# Side-chain replacements in a minibinder against a Cytophagales pyrophosphokinase

The site on 2-amino-4-hydroxy-6-hydroxymethyldihydropteridine pyrophosphokinase from Cytophagales posed a mixed chemical problem. Its strands and loops placed acidic and basic side chains among aromatic ones, so a binder had to accommodate both charge and nonpolar surface. The starting design, a 72-residue minibinder, approached it mainly through helices 3 and 4 and the loop between them. All structures and binding effects described here were computed, not measured in a laboratory.

Target sequence: MDKVYLLLGSNVGSRLENLQQAINLLQKSSIKVLEISSVYETAPWGKPDQDWYYNAVIAIDSGYAPYKLLEICLEVERKLGRIRHQKWGERIIDIDLIYFKNVIIDSESLTLPHPQISNRKFTLMPLIELGENRIHPIYKKDQKTLMEACDDPLTCLLTSFKLTNDLN

Starting binder sequence: MTLDERLRALESRGYDEALEEMKRAVRDGSFPVGSEAARERILDRVYRRLSRRFWRREARSLVRQVVEVADQ

Backbone model:
């Protein structure tokens, strides 16, 4: 339980390139990317006419505390920007904190572990791919057990696409 | 009820309940919106608060649907 995991997602523009650019920018912020999951394609959530997502989970190593890491992730999202003509929430990239070592936070600006880990295949599948099977500190179940109980109806498909961490 | 109190209440809901509550508040005029610029700031705060409880993609989708109701 010493790893830090981020979820990267993009459903607009050049989705794979957006994921790769997010990884590169994180590395330029003194974050070492230890592992990168396969890219998964997942059905959109909410509005049915949205494009599908490409997602990847990365394991990282850094000296940053949780709130500083959040600040860095928000800055990466901002640097990659938005598609301006698409109002509200059309960010090119989404970066969510999943786990930060064994830290538990429930504050006005951050909740760790992410409170929805158990509810989405697009997070559980790549986590399990990377061999992460920690016992969740609140639900008291390992990730594989959470996946077995997950009734997420959204399709989540493994792709053959690859991402790299060459800037480390 | 203040905006902060409303946001805290939304954070305690499941996604579908939060979405329907926001749609209802926009339709009945009880959601605290002002000028167009104030609306944007308020919706950004909603987005940021929901991103603590939901995945960012989900928070974005909720705000988009609320905007669509507001624009009707």
């Amino acid at each position: 339980m010493d790893k830090v995991y981020l979820l990267l997602g993009s459903n607009v523009g050049s989705r794979l390139e957006n994921l790769q650019q997010a990884i590169n920018l994180l590395q330029k912020s003194s974050i070492k990317v230890l592992e990168i999951s396969s890219v998964y394609e997942t059905a959109p959530w909410g509005k049915p006419d949205q494009d599908w997502y490409y997602n990847a989970v990365i394991a990282i190593d850094s000296g940053y505390a949780p709130y500083k890491l959040l600040e860095i992730c928000l800055e990466v999202e901002r640097k990659l920007g938005r598609i301006r003509h698409q109002k509200w929430g059309e960010r090119i990239i989404d970066i969510d904190l999943i786990y930060f070592k064994n830290v538990i936070i429930d504050s006005e600006s951050l909740t760790l572990p992410h409170p929805q880990i158990s509810n989405r295949k697009f997070t559980l599948m790549p986590l399990i791919e990377l061999g992460e099977n920690r016992i969740h500190p609140i639900y008291k179940k390992d990730q594989k057990t959470l996946m077995e109980a997950c009734d997420d109806p959204l399709t989540c498909l493994l792709t053959s696409f690859k991402l790299t961490n060459d800037l480390n | 009820m203040t905006l902060d109190e409303r946001l805290r209440a939304l954070e305690s809901r499941g996604y579908d309940e939060a979405l329907e509550e926001m749609k209802r508040a926009v339709r009945d005029g009880s959601f605290p919106v002002g000028s167009e610029a104030a609306r944007e700031r308020i919706l950004d705060r909603v987005y940021r608060r929901l991103s603590r409880r939901f995945w960012r993609r989900e928070a974005r989708s909720l705000v988009r649907q609320v905007v669509e109701v507001a624009d009707q």

Each mutant was made from, and compared with, the running best, initially the starting design. Replacements always refer to the binder.

## The start of helix 4 and neighbouring helix 3

Against the target, the Tyr47→Lys, Glu58→Asn mutant was predicted to perform far worse than the running best. Tyr47, in helix 3, had only grazed target Arg91 and Asp94, whereas Glu58, in helix 4, had rested against target Trp45 and formed a salt bridge with target Arg120. A neutral asparagine could not supply that charge pairing, but no reliable complex emerged from which to judge either replacement.

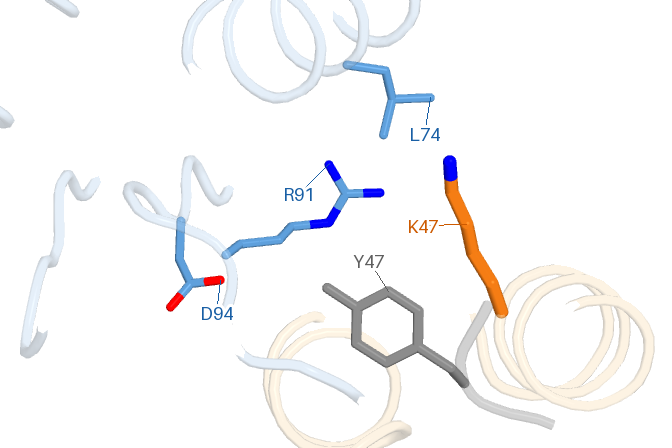
Tyr47→Lys laid onto the earlier pose near target Leu74, Arg91 and Asp94, with the old side chain gray, the new one orange and target residues blue. Dashes in these pictures mark polar contacts in a single prediction; a bond that most other predictions lack is treated as absent in the text.

In the Arg57→Gln, Glu58→Pro mutant, predicted recognition of the target was poorer than in the running best. Arg57, in helix 4, had lain against target Tyr53 and Phe122 and hydrogen-bonded to target Asn55; glutamine kept only Tyr53. Proline still met target Trp45 but lost the Arg120 salt bridge, and, lacking a backbone NH, may also have strained the helix.

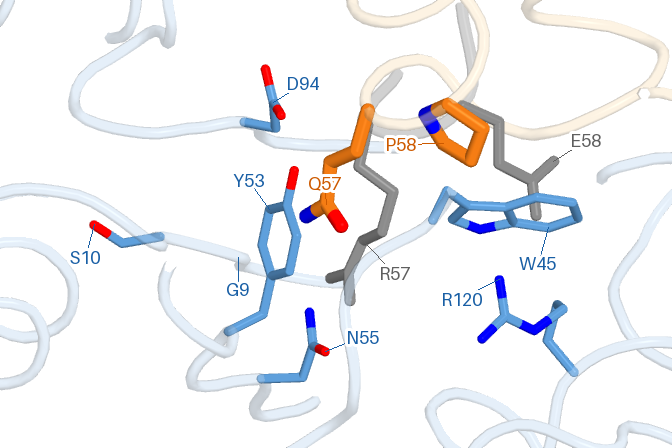
Arg57→Gln and Glu58→Pro near target Trp45, Tyr53, Asn55 and Arg120.

With Glu58→Pro and Arg64→Phe included, the binder was expected to fall far short of the running best. Arg64, further along helix 4, had contacted target Trp88, hydrogen-bonded to Gln50 and paired with Glu90. Phenylalanine could offer neither polar interaction, so this mutant removed the binder's side of both the Glu90 and Arg120 salt bridges. Its placement on the target remained uncertain.

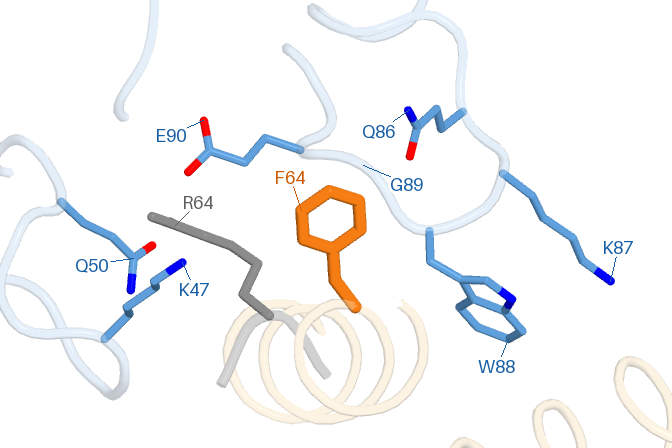
Arg64→Phe near target Gln50, Trp88 and Glu90.

The Arg57→Lys, Glu58→Gln mutant was predicted to perform worse than the running best. Lysine preserved the positive charge and the contact with target Tyr53, but exchanged target Asn55 and Phe122 for Asn11, Trp45 and Asp94. Glutamine kept target Trp45 without the Arg120 salt bridge. Even conservative replacements thus seemed unable to reproduce this pair's interactions.

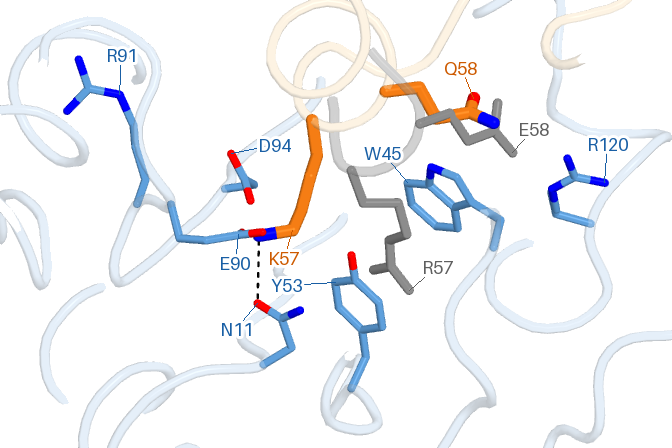
Arg57→Lys and Glu58→Gln near target Asn11, Trp45, Tyr53 and Arg120.

In the Leu43→Asp, Glu58→Arg mutant, modelled recognition was poorer than in the running best. Position 43, in helix 3, traded nonpolar contact with target Trp88 for a salt bridge to target Arg91. Arg58 still touched target Trp45 but brought a positive charge close to Arg120. That repulsion, the lost Trp88 contact or both probably outweighed the new ion pair.

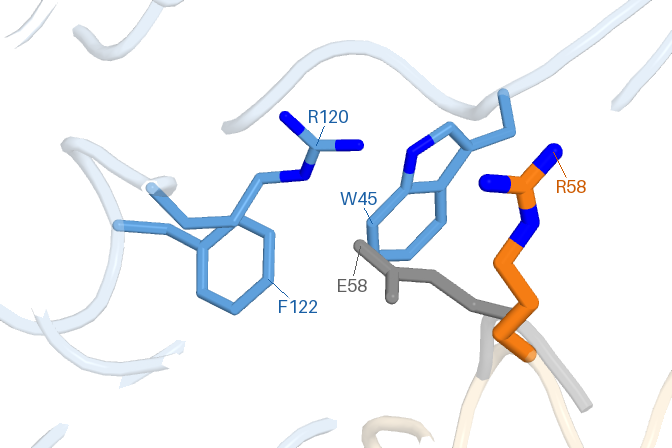
Glu58→Arg near target Trp45, Arg120 and Phe122.

## The helix flanks and the central pocket

With Tyr47→Met and Val63→Ala, the binder was expected to track the running best closely. Methionine, like the tyrosine before it, only brushed target Asp94. Shortening Val63, in helix 4, removed its contact with target Trp88, while binder Arg57 and Arg60 gained hydrogen bonds and Arg64 lost its salt bridge. Neither original side chain appeared essential.

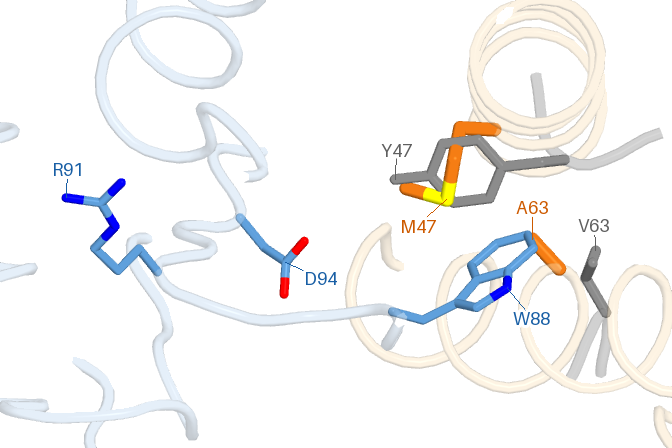
Tyr47→Met and Val63→Ala near target Trp88, Arg91 and Asp94.

Against the target, the Arg53→Asp, Glu58→Phe mutant was predicted to perform far worse than the running best, and it yielded no dependable binding geometry. Arg53, at the end of helix 3, had hydrogen-bonded to target Gln116 through its backbone, so its contacts did not explain why the side chain should matter. Phenylalanine at 58 removed the charge that had paired with target Arg120.

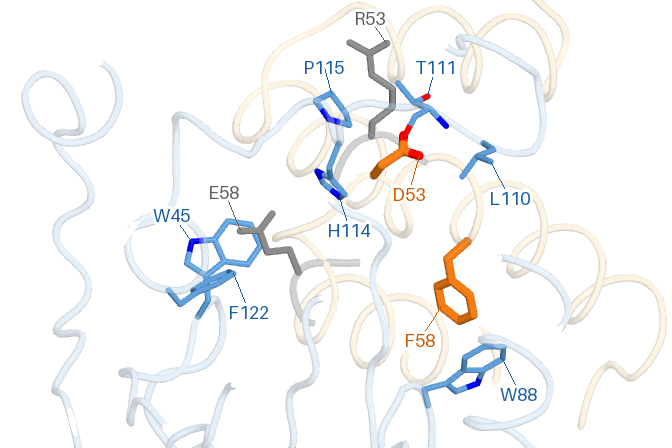
Arg53→Asp and Glu58→Phe laid onto the earlier pose near target Trp45, His114, Pro115 and Phe122.

In the Arg57→His, Glu58→Ala mutant, predicted recognition fell below that of the running best. Histidine retained target Tyr53 but not Asn55 or Phe122, perhaps for lack of reach. Alanine retained target Trp45 but not Arg120. Both positions therefore kept an aromatic neighbour while losing their polar partner.

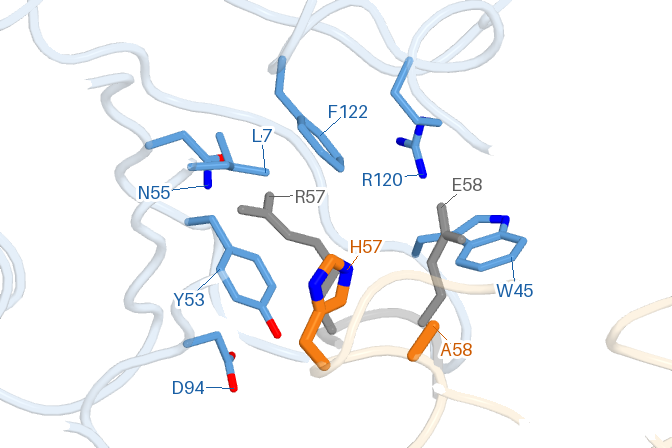
Arg57→His and Glu58→Ala near target Trp45, Tyr53, Asn55, Arg120 and Phe122.

With Trp55→Gln and Glu58→Phe, the binder was expected to underperform the running best. Trp55, in the connecting loop, had filled a pocket lined by target Leu7, Asp96, His114, Gln116, Ile117, Arg120, Phe122 and Thr123. The smaller, polar glutamine hydrogen-bonded to Arg120 but lost Leu7, Ile117 and Thr123. Phe58 spread across target Trp45, Arg120, Phe122 and Leu154, which apparently did not make up for the emptier pocket and missing salt bridge.

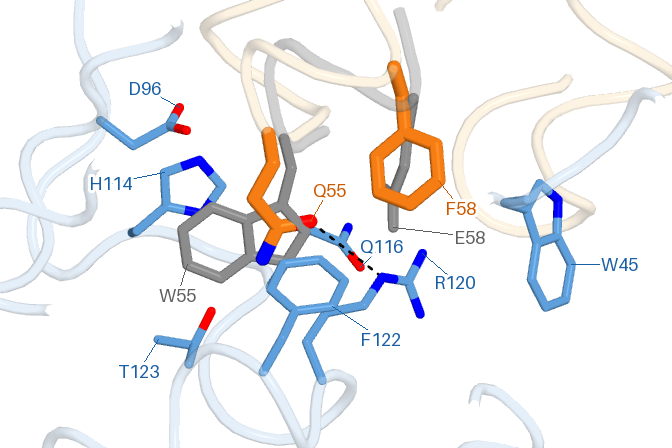
Trp55→Gln and Glu58→Phe near target Trp45, His114, Arg120 and Phe122.

The Arg57→Phe, Glu68→Thr mutant was predicted to perform worse than the running best. The new ring lay against target Trp45, Tyr53, Asp94 and Phe122 but could not hydrogen-bond to Asn55. Threonine, late in helix 4, gave up the salt bridge to target Lys47 and found no lasting partner. Added nonpolar contact seemed a poor substitute for these polar links.

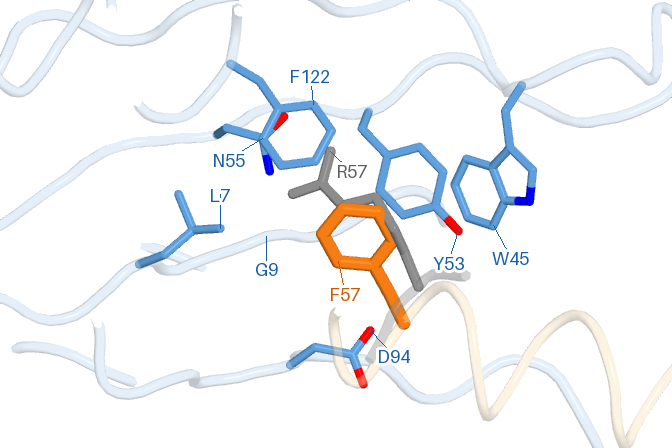
Arg57→Phe near target Trp45, Tyr53, Asn55 and Phe122.

In the Glu40→Leu, Gln65→Asp mutant, computed recognition was about equal to that of the running best. Glu40, in helix 3, had touched and hydrogen-bonded to target Trp88, which leucine scarcely reached. Binder Asp44 gained a hydrogen bond to that tryptophan, possibly compensating. In helix 4, Asp65 touched target Lys47 much as glutamine had.

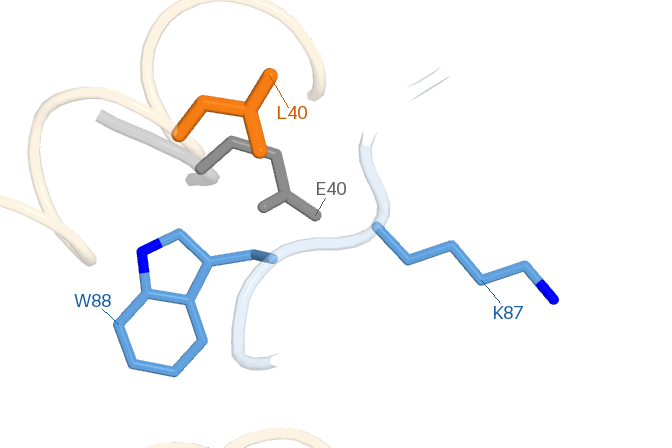
Glu40→Leu near target Lys87 and Trp88.

## The connecting loop and its surroundings

With Trp55→Phe and Val67→Met, the binder was predicted to outbind the running best. Phenylalanine kept most of the pocket contacts, losing target Ile117 and Thr123, and methionine, in helix 4, preserved valine's contact with target Trp88. Binder Asp44 gained a salt bridge to target Lys87, and binder Phe54 settled against target Gln116. The smaller ring may have seated the loop better, although neither replacement was tested alone. This mutant became the running best.

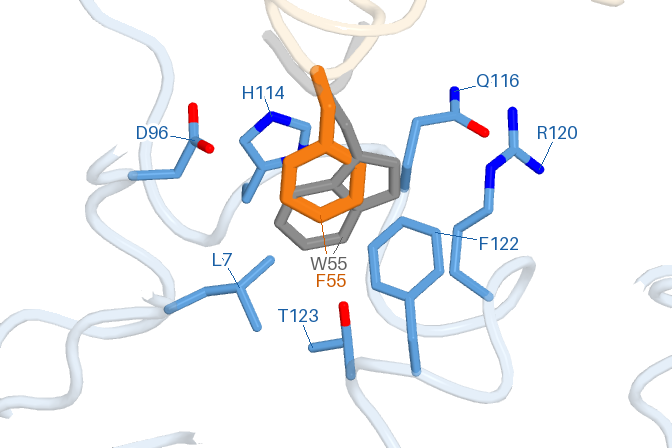
Trp55→Phe among target Leu7, Asp96, His114, Gln116, Arg120 and Phe122.

Against the target, the Glu40→Ile, Phe54→Val mutant was predicted to perform worse than the new running best. Glu40 had by then paired with target Lys87 and hydrogen-bonded to Trp88; isoleucine offered only nonpolar contact with Trp88, and the Asp44 bridge to Lys87 also disappeared. In the loop, valine lost the contact with target Gln116 but made a backbone hydrogen bond to His114. Since Leu40 had been tolerated earlier, the cost may have come from position 54 or from the changed surroundings.

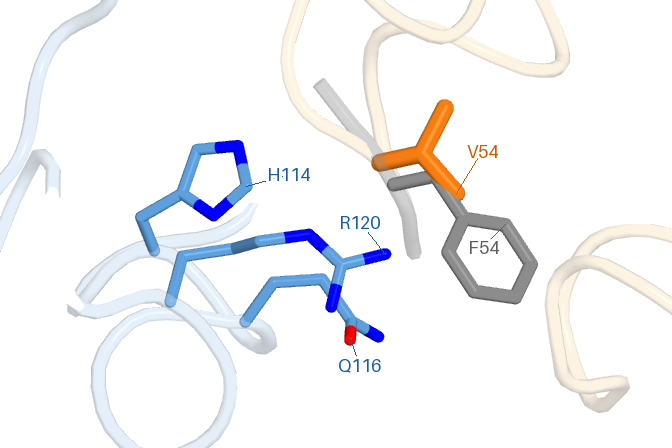
Phe54→Val near target His114, Gln116 and Arg120.

In the Phe55→Asn, Arg57→Leu mutant, predicted recognition was far poorer than in the running best, and the binder could not be placed with confidence. Asparagine removed the ring that had occupied the pocket between target Leu7, His114 and Phe122. Leucine could not reproduce the hydrogen bond from Arg57 to target Asn55. Weakening adjacent anchors together plausibly accounted for the size of the loss.

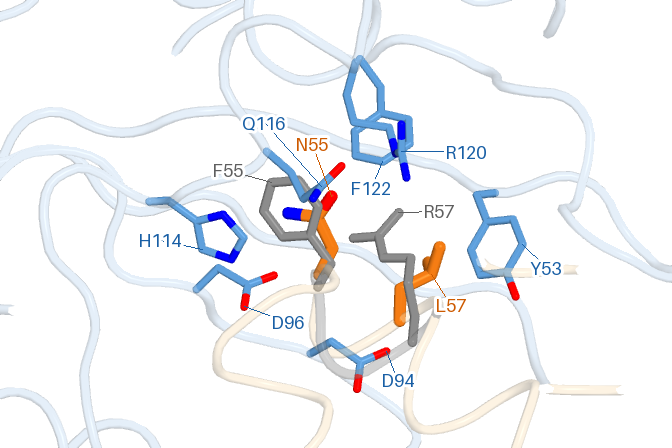
Phe55→Asn and Arg57→Leu near target Tyr53, Asp96, His114 and Phe122.

## Helix 4 and its neighbours

With Arg57→Ser and Gln65→Asp, the binder was expected to underperform the running best. Serine touched target Tyr53 but lost the Asn55 hydrogen bond. Asp65 contacted target Lys47, whereas glutamine had only skimmed Gly46, and binder Glu40 and Asp44 lost their bridges to target Lys87. Because Asp65 had appeared earlier without evident cost, Ser57 was the likelier cause.

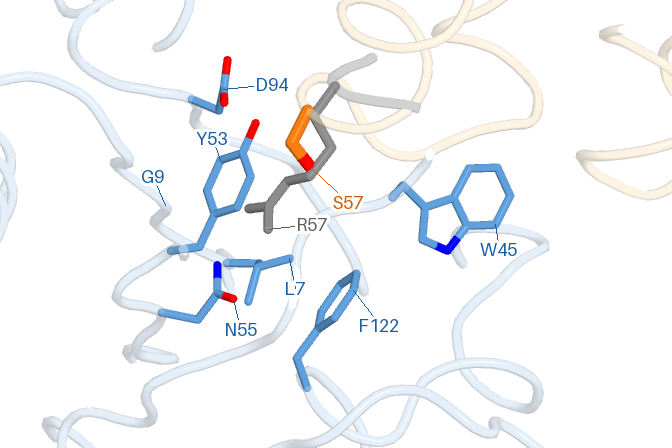
Arg57→Ser near target Tyr53, Asn55 and Phe122.

The Arg56→Thr, Arg57→Ile mutant was predicted to perform far worse than the running best. Arg56, opening helix 4, had formed salt bridges with target Glu77 and Asp96 and hydrogen-bonded to the Ile95 backbone, despite lying near the positive Arg91. Threonine touched target Asp94 and hydrogen-bonded to Asp96 but made no ion pair. Isoleucine met target Gly9, Tyr53 and Asp94 while losing Asn55. This acidic patch appeared to favor long, cationic side chains.

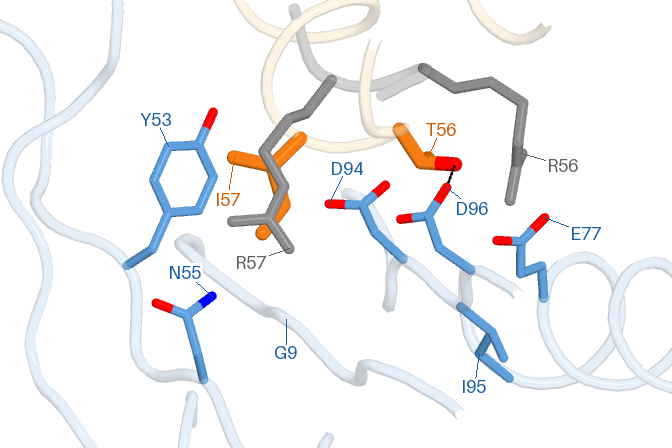
Arg56→Thr and Arg57→Ile near target Tyr53, Asn55, Glu77, Asp94 and Asp96.

In the Tyr15→Leu, Gln65→Leu mutant, predicted recognition improved over the running best. Leu15, in helix 2, maintained the contact with target Trp45. Leu65 lay against target Trp45, Gly46 and Lys47, where glutamine had hardly engaged. Binder Leu19 also reached Trp45 and Asp16 hydrogen-bonded to it, while Glu58 left that ring but kept its salt bridge. A more hydrophobic cradle around Trp45 probably explained the gain, though the leucines' contributions were not separated. Both were carried forward.

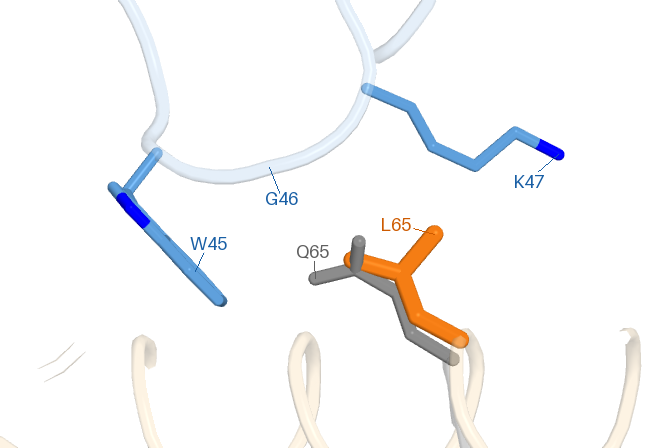
Gln65→Leu near target Trp45, Gly46 and Lys47.

## The resulting interface

The best design overall combined Tyr15→Leu, Trp55→Phe, Gln65→Leu and Val67→Met. It was predicted to bind far better than the starting design, with a confidently modelled interface.

Final binder sequence: MTLDERLRALESRGLDEALEEMKRAVRDGSFPVGSEAARERILDRVYRRLSRRFFRREARSLVRLVMEVADQ

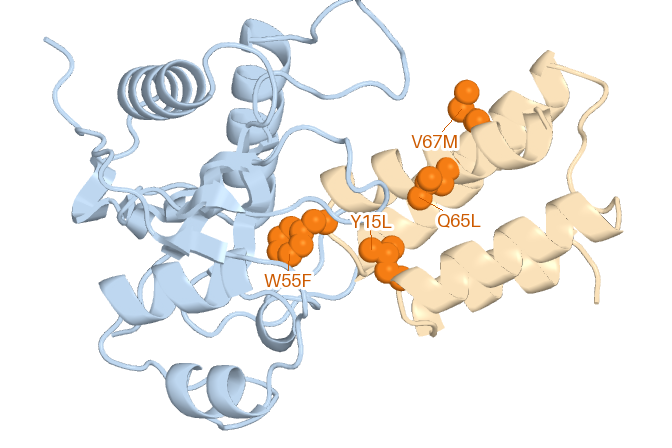
The whole final complex, with the target pale blue, the binder pale orange and side chains differing from the start as orange spheres.

The predictions favored an aromatic ring at binder position 55, in the pocket around target Leu7, His114 and Phe122, followed by charged side chains. Arg56 paired with target Glu77 and Asp96, Arg57 joined contact with target Tyr53 to a hydrogen bond with Asn55, and Glu58 paired with target Arg120. Every mutant that altered Arg57 or Glu58 fared worse, although each carried a second replacement. Further out, Arg60 and Arg64 met target Glu90, Glu68 met target Lys47, and Glu40 and Asp44 met target Lys87.

Around this core, the predictions favored nonpolar cover for the target's tryptophans: leucines at 15, 19, 62 and 65 for Trp45, and Leu43 and Met67 for Trp88. Positions 47 and 63 tolerated methionine and alanine. They disfavored small polar residues at 55, loss of the arginines at 56 and 57, and a neutral or positive side chain at 58, even when the replacement made new contacts.